Researcher: The target is the ParB-like nuclease domain-containing protein from Solirubrobacterales bacterium.

Target sequence: MFSSFNARATGLPILDAQADFRRARRGHRAMRVARWFTRKRGCACPLTLTDSEAGNGGVTRLEVVPLDSIVGTVEPTAQFDASFRPASETLRWRWEQIALAHRKGHALPPIVVRKRPEGYYVVDGRHRVSVARALGHRDIDAWVTGRR

Starting minibinder: PPPPEPGQEAIQYIVTGPDGRRFLFLIPLGDEDGPSGAYAWDYGSDDSDNPNAPIPVQYFVDVNDPDQPNDPQIEEYKELLRELLREIRRARRQ

A model of the two together, with the target as the first chain:
């Protein structure tokens, strides 16, 4: 057996996670091109909310949330674009580790979101949303907090 | 206890530990004689740019369960949760 180092024996799941990140980065660049052509559709201006006081003592519920209904984050971030694609190579390592955990079937905790009329805002779990979108999932488990 | 299922309700608390780290506790609502446990993890750890930050792992921490794994992370959560539950119970009497 004389397989090369980059073949099948040692790194298939991590190689897939690396490919996921590269594909997500290509999608980010394609989105930037599309925004140039379709300026009105590419709004990346999510509502920014202070999260430190939002939910101590508040009721939340675990729900299945469509990924397409997640429109922003509670704090501003340069990490991701409006579709939660990674906007920088600096995210590579952590994004790939979360993708790897997802591909291995590890139970990642549900994300935490705040519900607003226009959609959901991520309180905790931006990388998990980005990875889930990149893997083609349609929804994600989330603890939903809000005006309750 | 099994992982939560969609529809599960909980009360959310963000707790600041002694070193300034923040922790998210979700105390499940349901039939009980009072809460003794919570789903817990490090608040914001998923969104860290630190390459050494751990990937998120959700624990269910029960202050009354002596059989939980001997893990420094779980012991830290138990200590914080005991304090939190005491504060909640006192607040309820008022």
């Amino acid at each position: 057996m004389f397989s090369s180092f980059n073949a099948r024996a040692t790194g298939l799941p991590i190689l897939d996670a690396q490919a996921d990140f590269r594909r997500a980065r290509r999608g980010h660049r394609a989105m930037r091109v599309a925004r140039w052509f379709t300026r009105k559709r590419g709004c990346a201006c999510p509502l920014t909310l202070t999260d430190s006081e939002a939910g101590n003592g508040g009721v939340t519920r675990l729900e299945v949330v469509p990924l397409d209904s997640i429109v922003g984050t509670v704090e501003p971030t340069a990490q991701f674009d409006a579709s939660f694609r990674p906007a920088s190579e600096t995210l590579r390592w952590r994004w790939e580790q979360i993708a790897l955990a997802h591909r291995k079937g590890h139970a990642l905790p549900p994300i935490v979101v705040r519900k607003r009329p226009e959609g959901y805002y991520v309180v905790d779990g931006r990388h998990r949303v980005s990875v889930a979108r990149a893997l083609g999932h349609r929804d994600i488990d989330a603890w939903v907090t809000g005006r309750r | 206890p099994p992982p939560p299922e969609p529809g599960q309700e909980a009360i959310q608390y963000i707790v600041t530990g002694p070193d300034g780290r923040r922790f998210l506790f979700l105390i499940p609502l349901g039939d009980e004689d009072g809460p003794s446990g919570a789903y817990a993890w490090d608040y914001g750890s998923d969104d860290s740019d630190n390459p050494n930050a751990p990937i998120p792992v959700q624990y269910f921490v029960d202050v009354n369960d002596p059989d939980q794994p001997n893990d420094p992370q779980i012991e830290e959560y138990k200590e914080l949760l005991r304090e939190l539950l005491r504060e909640i119970r006192r607040a309820r009497r008022q």

Modeller: Nothing here is measured; both the structures and the outcomes are computed predictions.

Researcher: How's binding affected by E5K/A53V/P54H?

Modeller: It isn't, really, in the prediction. Binder loop position 5 only grazes the target either way. Val53 keeps the backbone hydrogen bond to target Arg94, while His54 and Ser45 lose theirs, suggesting those are dispensable. The starting design remains the parent sequence, the best so far.

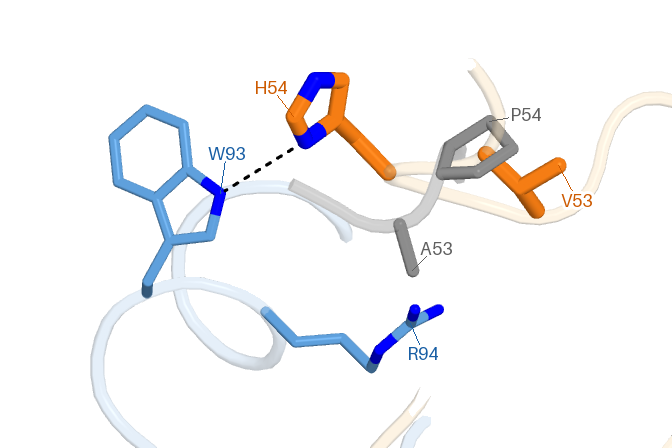
A53V/P54H near target Trp93 and Arg94, with old side chains gray, new ones orange and target residues blue. The close-ups each come from a single predicted structure, whose polar contacts are dashed; some don't hold up in repeat predictions, and the text doesn't count them.

Researcher: Is the effect of A10K/Y13H/Q58R on affinity positive, negative, or null?

Modeller: Strongly negative, as predicted. The variant cannot be placed reliably, so its contacts are unknown. Ala10, in the binder's first strand, normally sits against target Trp143; lysine may not fit there, though no swap is isolated.

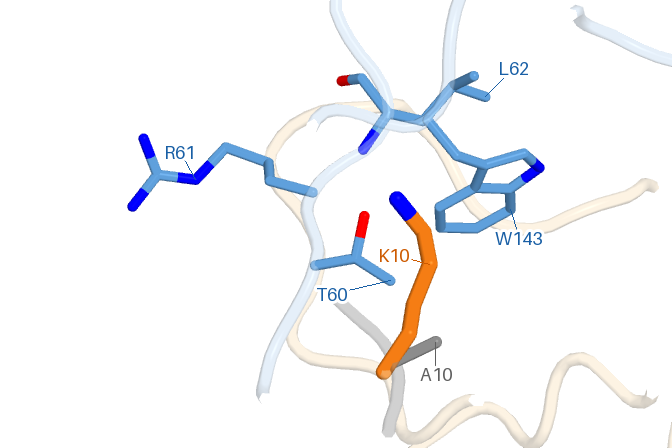
A10K laid onto the parent's pose, near target Thr60 and Trp143.

Researcher: Should A10N/L29D/S48E be considered a gain-of-binding variant?

Modeller: No, it loses much of its predicted binding. Binder Asn10 keeps alanine's contacts and Glu48 reaches target Gln79 and Arg126, but Asp29 gives up the loop's contact with target Val59. A charge probably suits that nonpolar neighbour poorly.

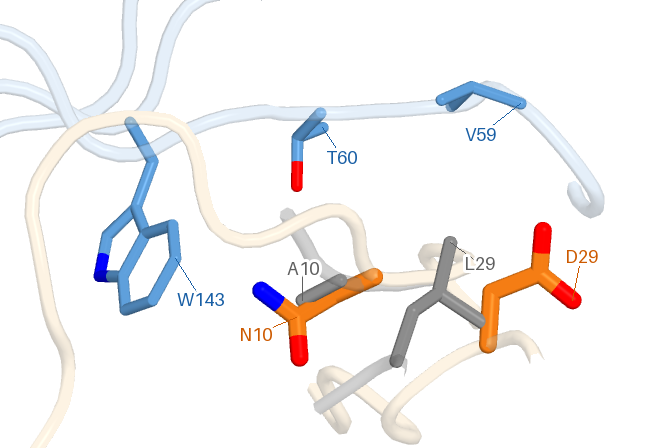
A10N/L29D with target Val59, Thr60 and Trp143.

Researcher: Estimate whether G7E/Q8A/I55L improves, impairs, or maintains binding.

Modeller: Likely impairs, by the prediction. Binder positions 7 and 8 lose their backbone hydrogen bonds with target Leu62, and nearby Pro4 and Pro6 lose their contacts, suggesting the strand's start peels away. In the binder's long loop, Leu55 keeps target Gln97 but loses Ile98.

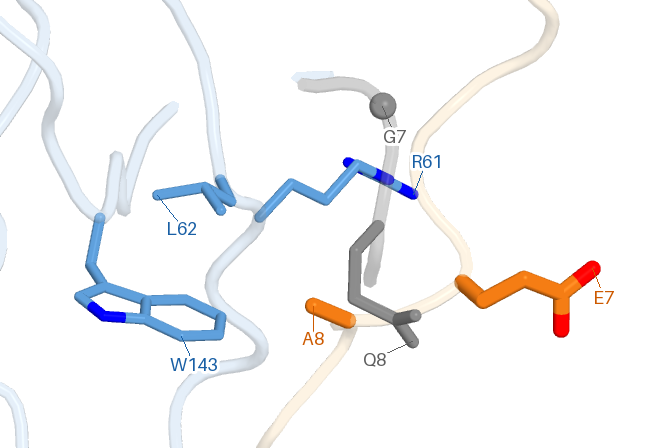
G7E/Q8A with target Arg61, Leu62 and Trp143.

Researcher: Tell me plainly whether I14L/D49L/Q58R helps or harms binding.

Modeller: It's predicted to harm. Binder Leu14 keeps its backbone bond to target Asn56. Leu49 trades a hydrogen bond with target Gln79 for contact with Arg94, and Arg58 only skims target Pro109, whose nonpolar ring may be a poor partner for a charge.

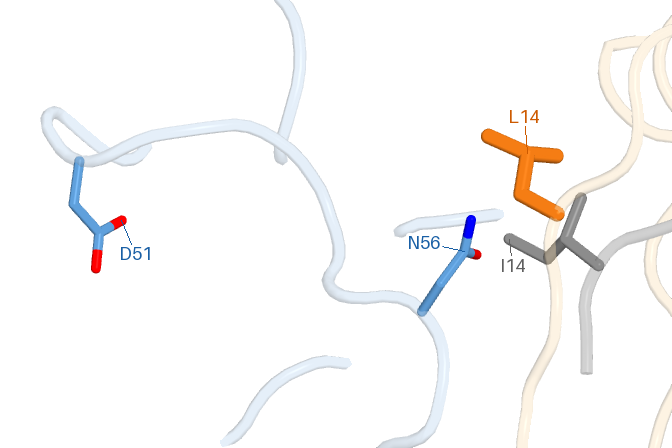
I14L with target Asp51 and Asn56.

Researcher: Does Y13R/L29T/A53Q make the binder bind better?

Modeller: No, it's predicted to bind worse. Binder Arg13 keeps target Asn56 but loses Gly57, and Gln53 loses the backbone bond to target Arg94. Thr29, like aspartate earlier, leaves target Val59, so that contact seems to need a larger nonpolar group.

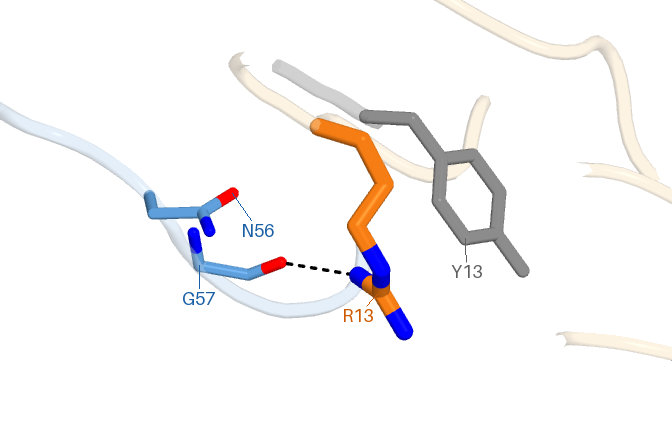
Y13R with target Asn56 and Gly57.

Researcher: How's binding affected by P4L/S45H/D47E?

Modeller: Negatively, as modelled. These binder loop positions all keep their contacts, and Glu47 adds a hydrogen bond to the backbone of target Gly125. The contacts don't explain the decline.

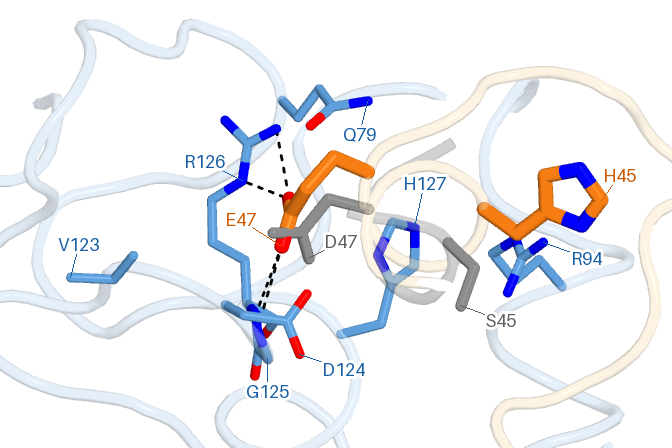
S45H/D47E with target Arg94, Asp124, Gly125 and Arg126.

Researcher: Is the effect of I11T/L24F/Q58L positive, negative, or null?

Modeller: Positive for predicted affinity, so this becomes the parent sequence. In the binder's second strand, Phe24 rests against target Val112 and Asp124, where leucine hardly reached Val112. Leu58 stays on target Pro109 and adds a backbone bond with Ala107, while Thr11 still meets target Gly57. Better nonpolar filling is plausible, but the swaps share the credit.

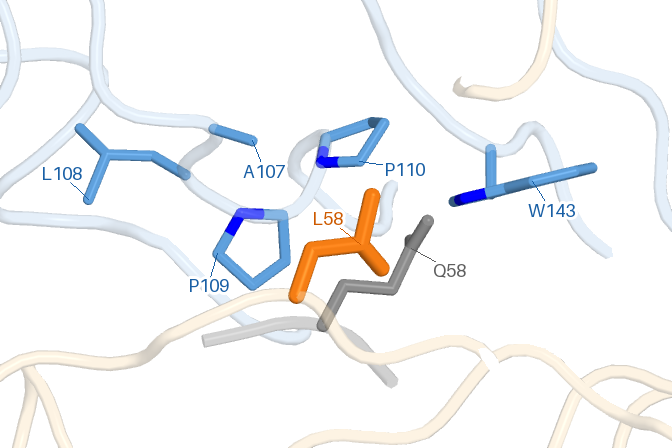
Q58L with target Ala107, Leu108, Pro109 and Pro110.

Researcher: Should P4Y/D46W/A53D be considered a gain-of-binding variant?

Modeller: No, it loses predicted binding. Binder Tyr4 adds target Pro110, and Asp53 keeps its backbone bond. Trp46 gains target Leu108 and Pro109 but sacrifices aspartate's salt bridge to Arg128 and hydrogen bonds with His127 and Arg128. Bulk apparently cannot replace that polar network.

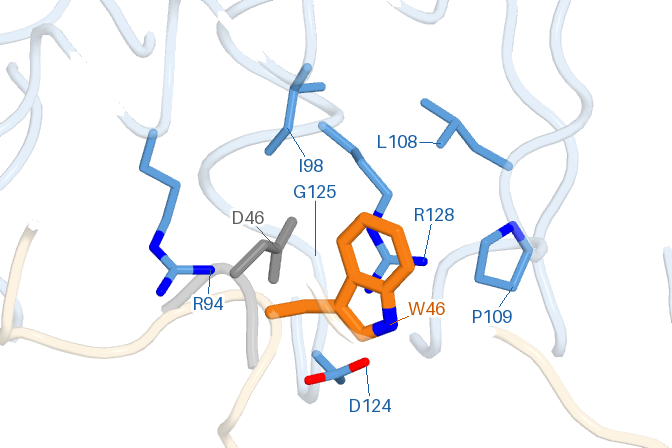
D46W with target Ile98, Leu108, Pro109 and Arg128.

Researcher: Estimate whether Q12E/L26F/V57T improves, impairs, or maintains binding.

Modeller: It's expected to improve, and all three swaps join the parent sequence. Binder Glu12 keeps its strand pairing and adds a salt bridge to target Arg114, which neutral glutamine cannot make. The larger Phe26 reaches target Val112 as well as Thr60 and Trp143. Thr57, valine-sized but carrying a hydroxyl, hydrogen-bonds to target His106. Any of these could contribute.

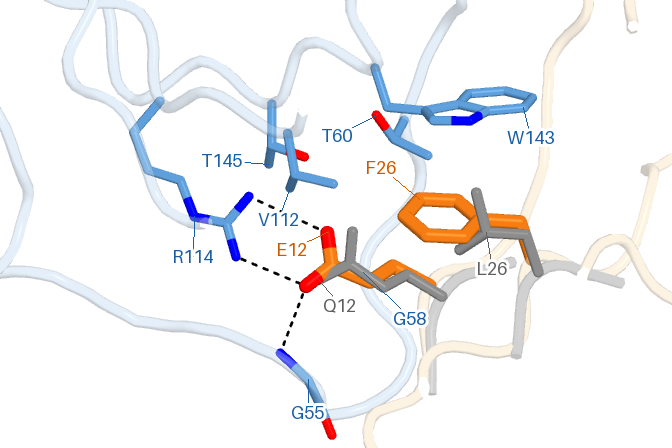
Q12E/L26F with target Thr60, Val112, Arg114 and Trp143.

Researcher: Tell me plainly whether D46T/I55S/P56Q helps or harms.

Modeller: It harms predicted binding severely. Binder Thr46 hydrogen-bonds to target Arg128 but cannot form the salt bridge. Ser55 loses target Gln97, Ile98 and His106, and Gln56 keeps only glancing contacts. The loop probably loses charged and nonpolar anchors together.

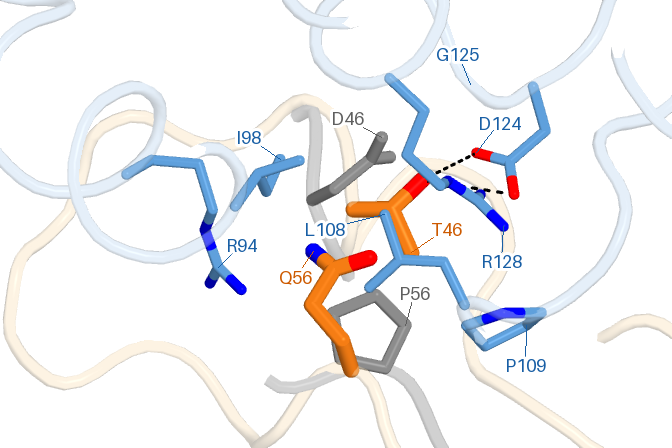
D46T/P56Q with target Ile98, Pro109, Asp124 and Arg128.

Researcher: Does P4V/P51R/L58F make it bind better?

Modeller: No, computed binding is worse. Binder Val4 keeps proline's contacts, but Arg51 loses the backbone bond to target Trp93. Phe58 touches more of the target's loop yet loses the backbone bond with its Ala107, perhaps because the ring displaces the chain.

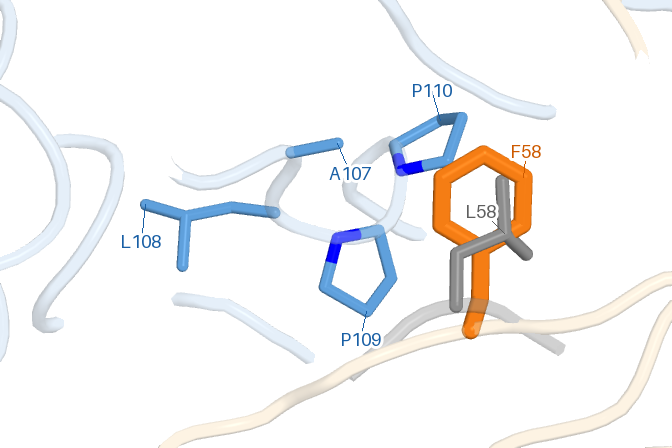
L58F with target Ala107, Leu108, Pro109 and Pro110.

Researcher: How's binding affected by E12A/F24L/A53V?

Modeller: Very negatively, in the prediction. Binder Ala12 keeps its strand pairing but loses the salt bridge to target Arg114, and Leu24 loses target Val112. Val53 keeps its bond and appeared in a neutral variant, so the other two swaps are likelier causes.

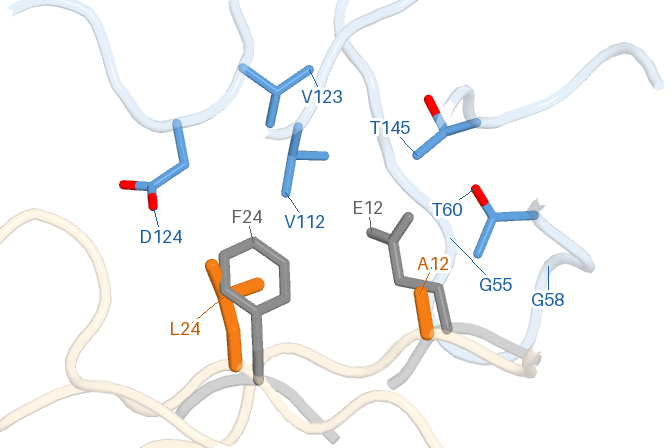
E12A/F24L with target Gly58, Val112 and Asp124.

Researcher: Is the effect of P4A/Q8N/F24M positive, negative, or null?

Modeller: Negative for modelled affinity. The binder's smaller Ala4 and Asn8 both leave target Trp143, and Gly7 loses its backbone bond with target Leu62, suggesting a looser strand end. Met24 keeps target Val112 but loses Asp124.

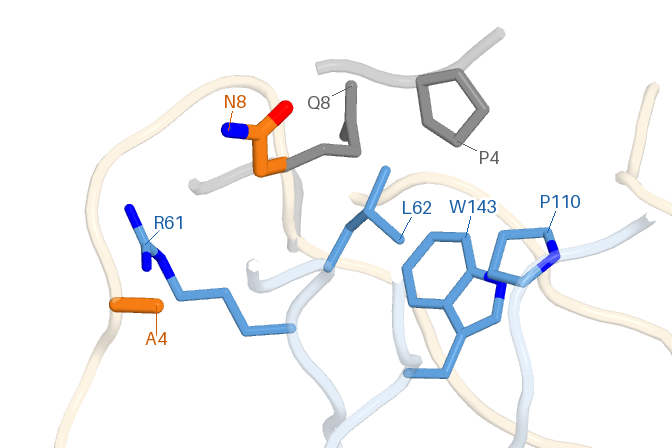
P4A/Q8N with target Arg61, Leu62 and Trp143.

Researcher: Should Y13L/L29F/D47E be considered a gain-of-binding variant?

Modeller: No, predicted binding falls. Binder Leu13 shifts from target Gly57 to Asn56, while Phe29 retains target Val59. Glu47 gains a salt bridge to target Arg126 but loses the His127 hydrogen bond and approaches target Glu75. Both variants with Glu47 fare worse, so its extra length may be unhelpful.

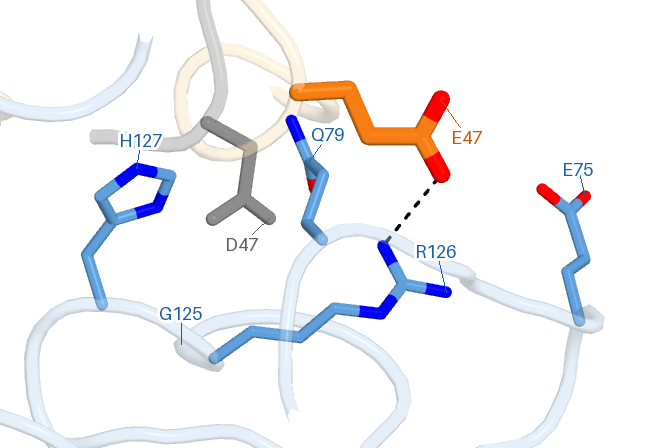
D47E with target Glu75, Arg126 and His127.

Researcher: Estimate whether E12F/I14T/W41Y improves, impairs, or maintains binding.

Modeller: It's expected to impair. Binder Phe12 trades the salt bridge with target Arg114 for contact with Thr60 and Thr145. In the third strand, the smaller Tyr41 still hydrogen-bonds to target Asp124 but loses Val112. Thr14's new backbone bond to target Asn56 apparently doesn't compensate.

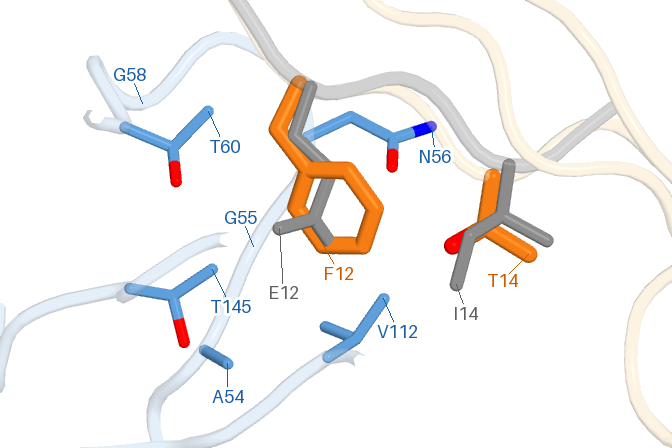
E12F/I14T with target Asn56, Thr60 and Thr145.

Researcher: Tell me plainly whether E9D/F24Y/Y39R helps or harms.

Modeller: It harms, as modelled. Binder Asp9 keeps the salt bridge to target Arg61 but is less snug, and position 39 goes from marginal contact to nothing steady. Tyr24 shifts from target Val112 to Val123, while binder Trp41 loses its contacts. The added hydroxyl may disturb that shared patch.

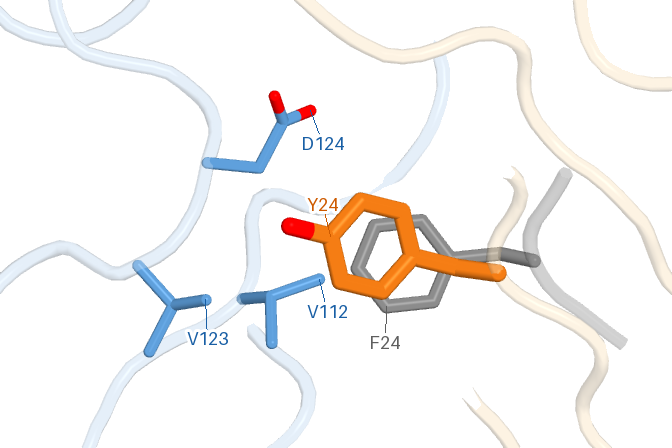
F24Y with target Val112, Val123 and Asp124.

Researcher: Does Q8Y/A10R/P56V make it bind better?

Modeller: No, predicted binding is far worse, with no reliable placement. The parent's Gln8 and Ala10 lie against target Trp143, and its Pro56 against target Ile98 and Pro109. Arg10 echoes the lysine variant, hinting at crowding without proving it.

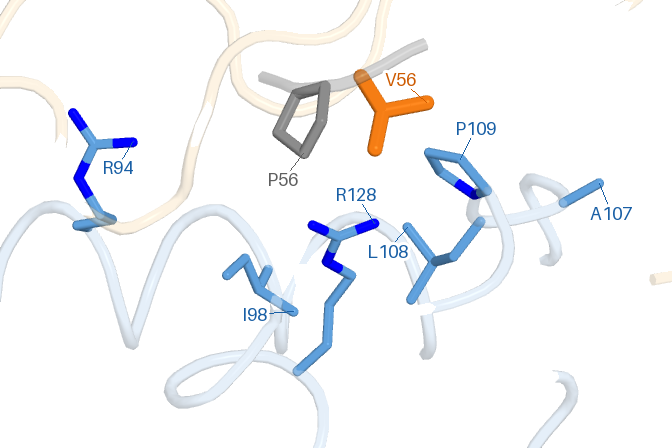
P56V with target Ile98, Pro109 and Arg128.

Researcher: Which design comes out best overall?

Modeller: The one carrying I11T/L24F/Q58L and Q12E/L26F/V57T. It is predicted to bind far better than the start, with a confidently modelled interface.

Final sequence: PPPPEPGQEATEYIVTGPDGRRFFFFIPLGDEDGPSGAYAWDYGSDDSDNPNAPIPTLYFVDVNDPDQPNDPQIEEYKELLRELLREIRRARRQ

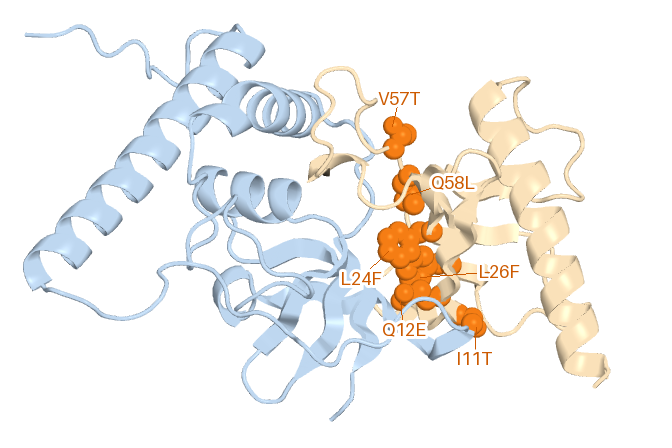
The final complex, target pale blue and binder pale orange, with side chains changed from the start as orange spheres.

Researcher: What does this target want from a binder?

Modeller: Since swaps come in groups, individual preferences are inferred. The predictions favor a binder strand, positions 7 to 12, paired with the target backbone from Gly57 to Leu62, with small Ala10 against target Trp143 and glutamates at 9 and 12 facing target Arg61 and Arg114. Binder Phe24, Phe26 and Trp41 form an aromatic cover over target Val112, Pro4 and Gln8 flank target Trp143, and nonpolar Leu29 meets target Val59.

In the binder's long loop, they favor Asp46 for target Arg128, nonpolar Ile55, Pro56 and Leu58 across target Ile98 and Pro109, and Thr57 for target His106. They disfavor long positive side chains at binder position 10, removing the charge at 12 or 46, polar residues at 29, 55 or 56, and added bulk that costs hydrogen bonds.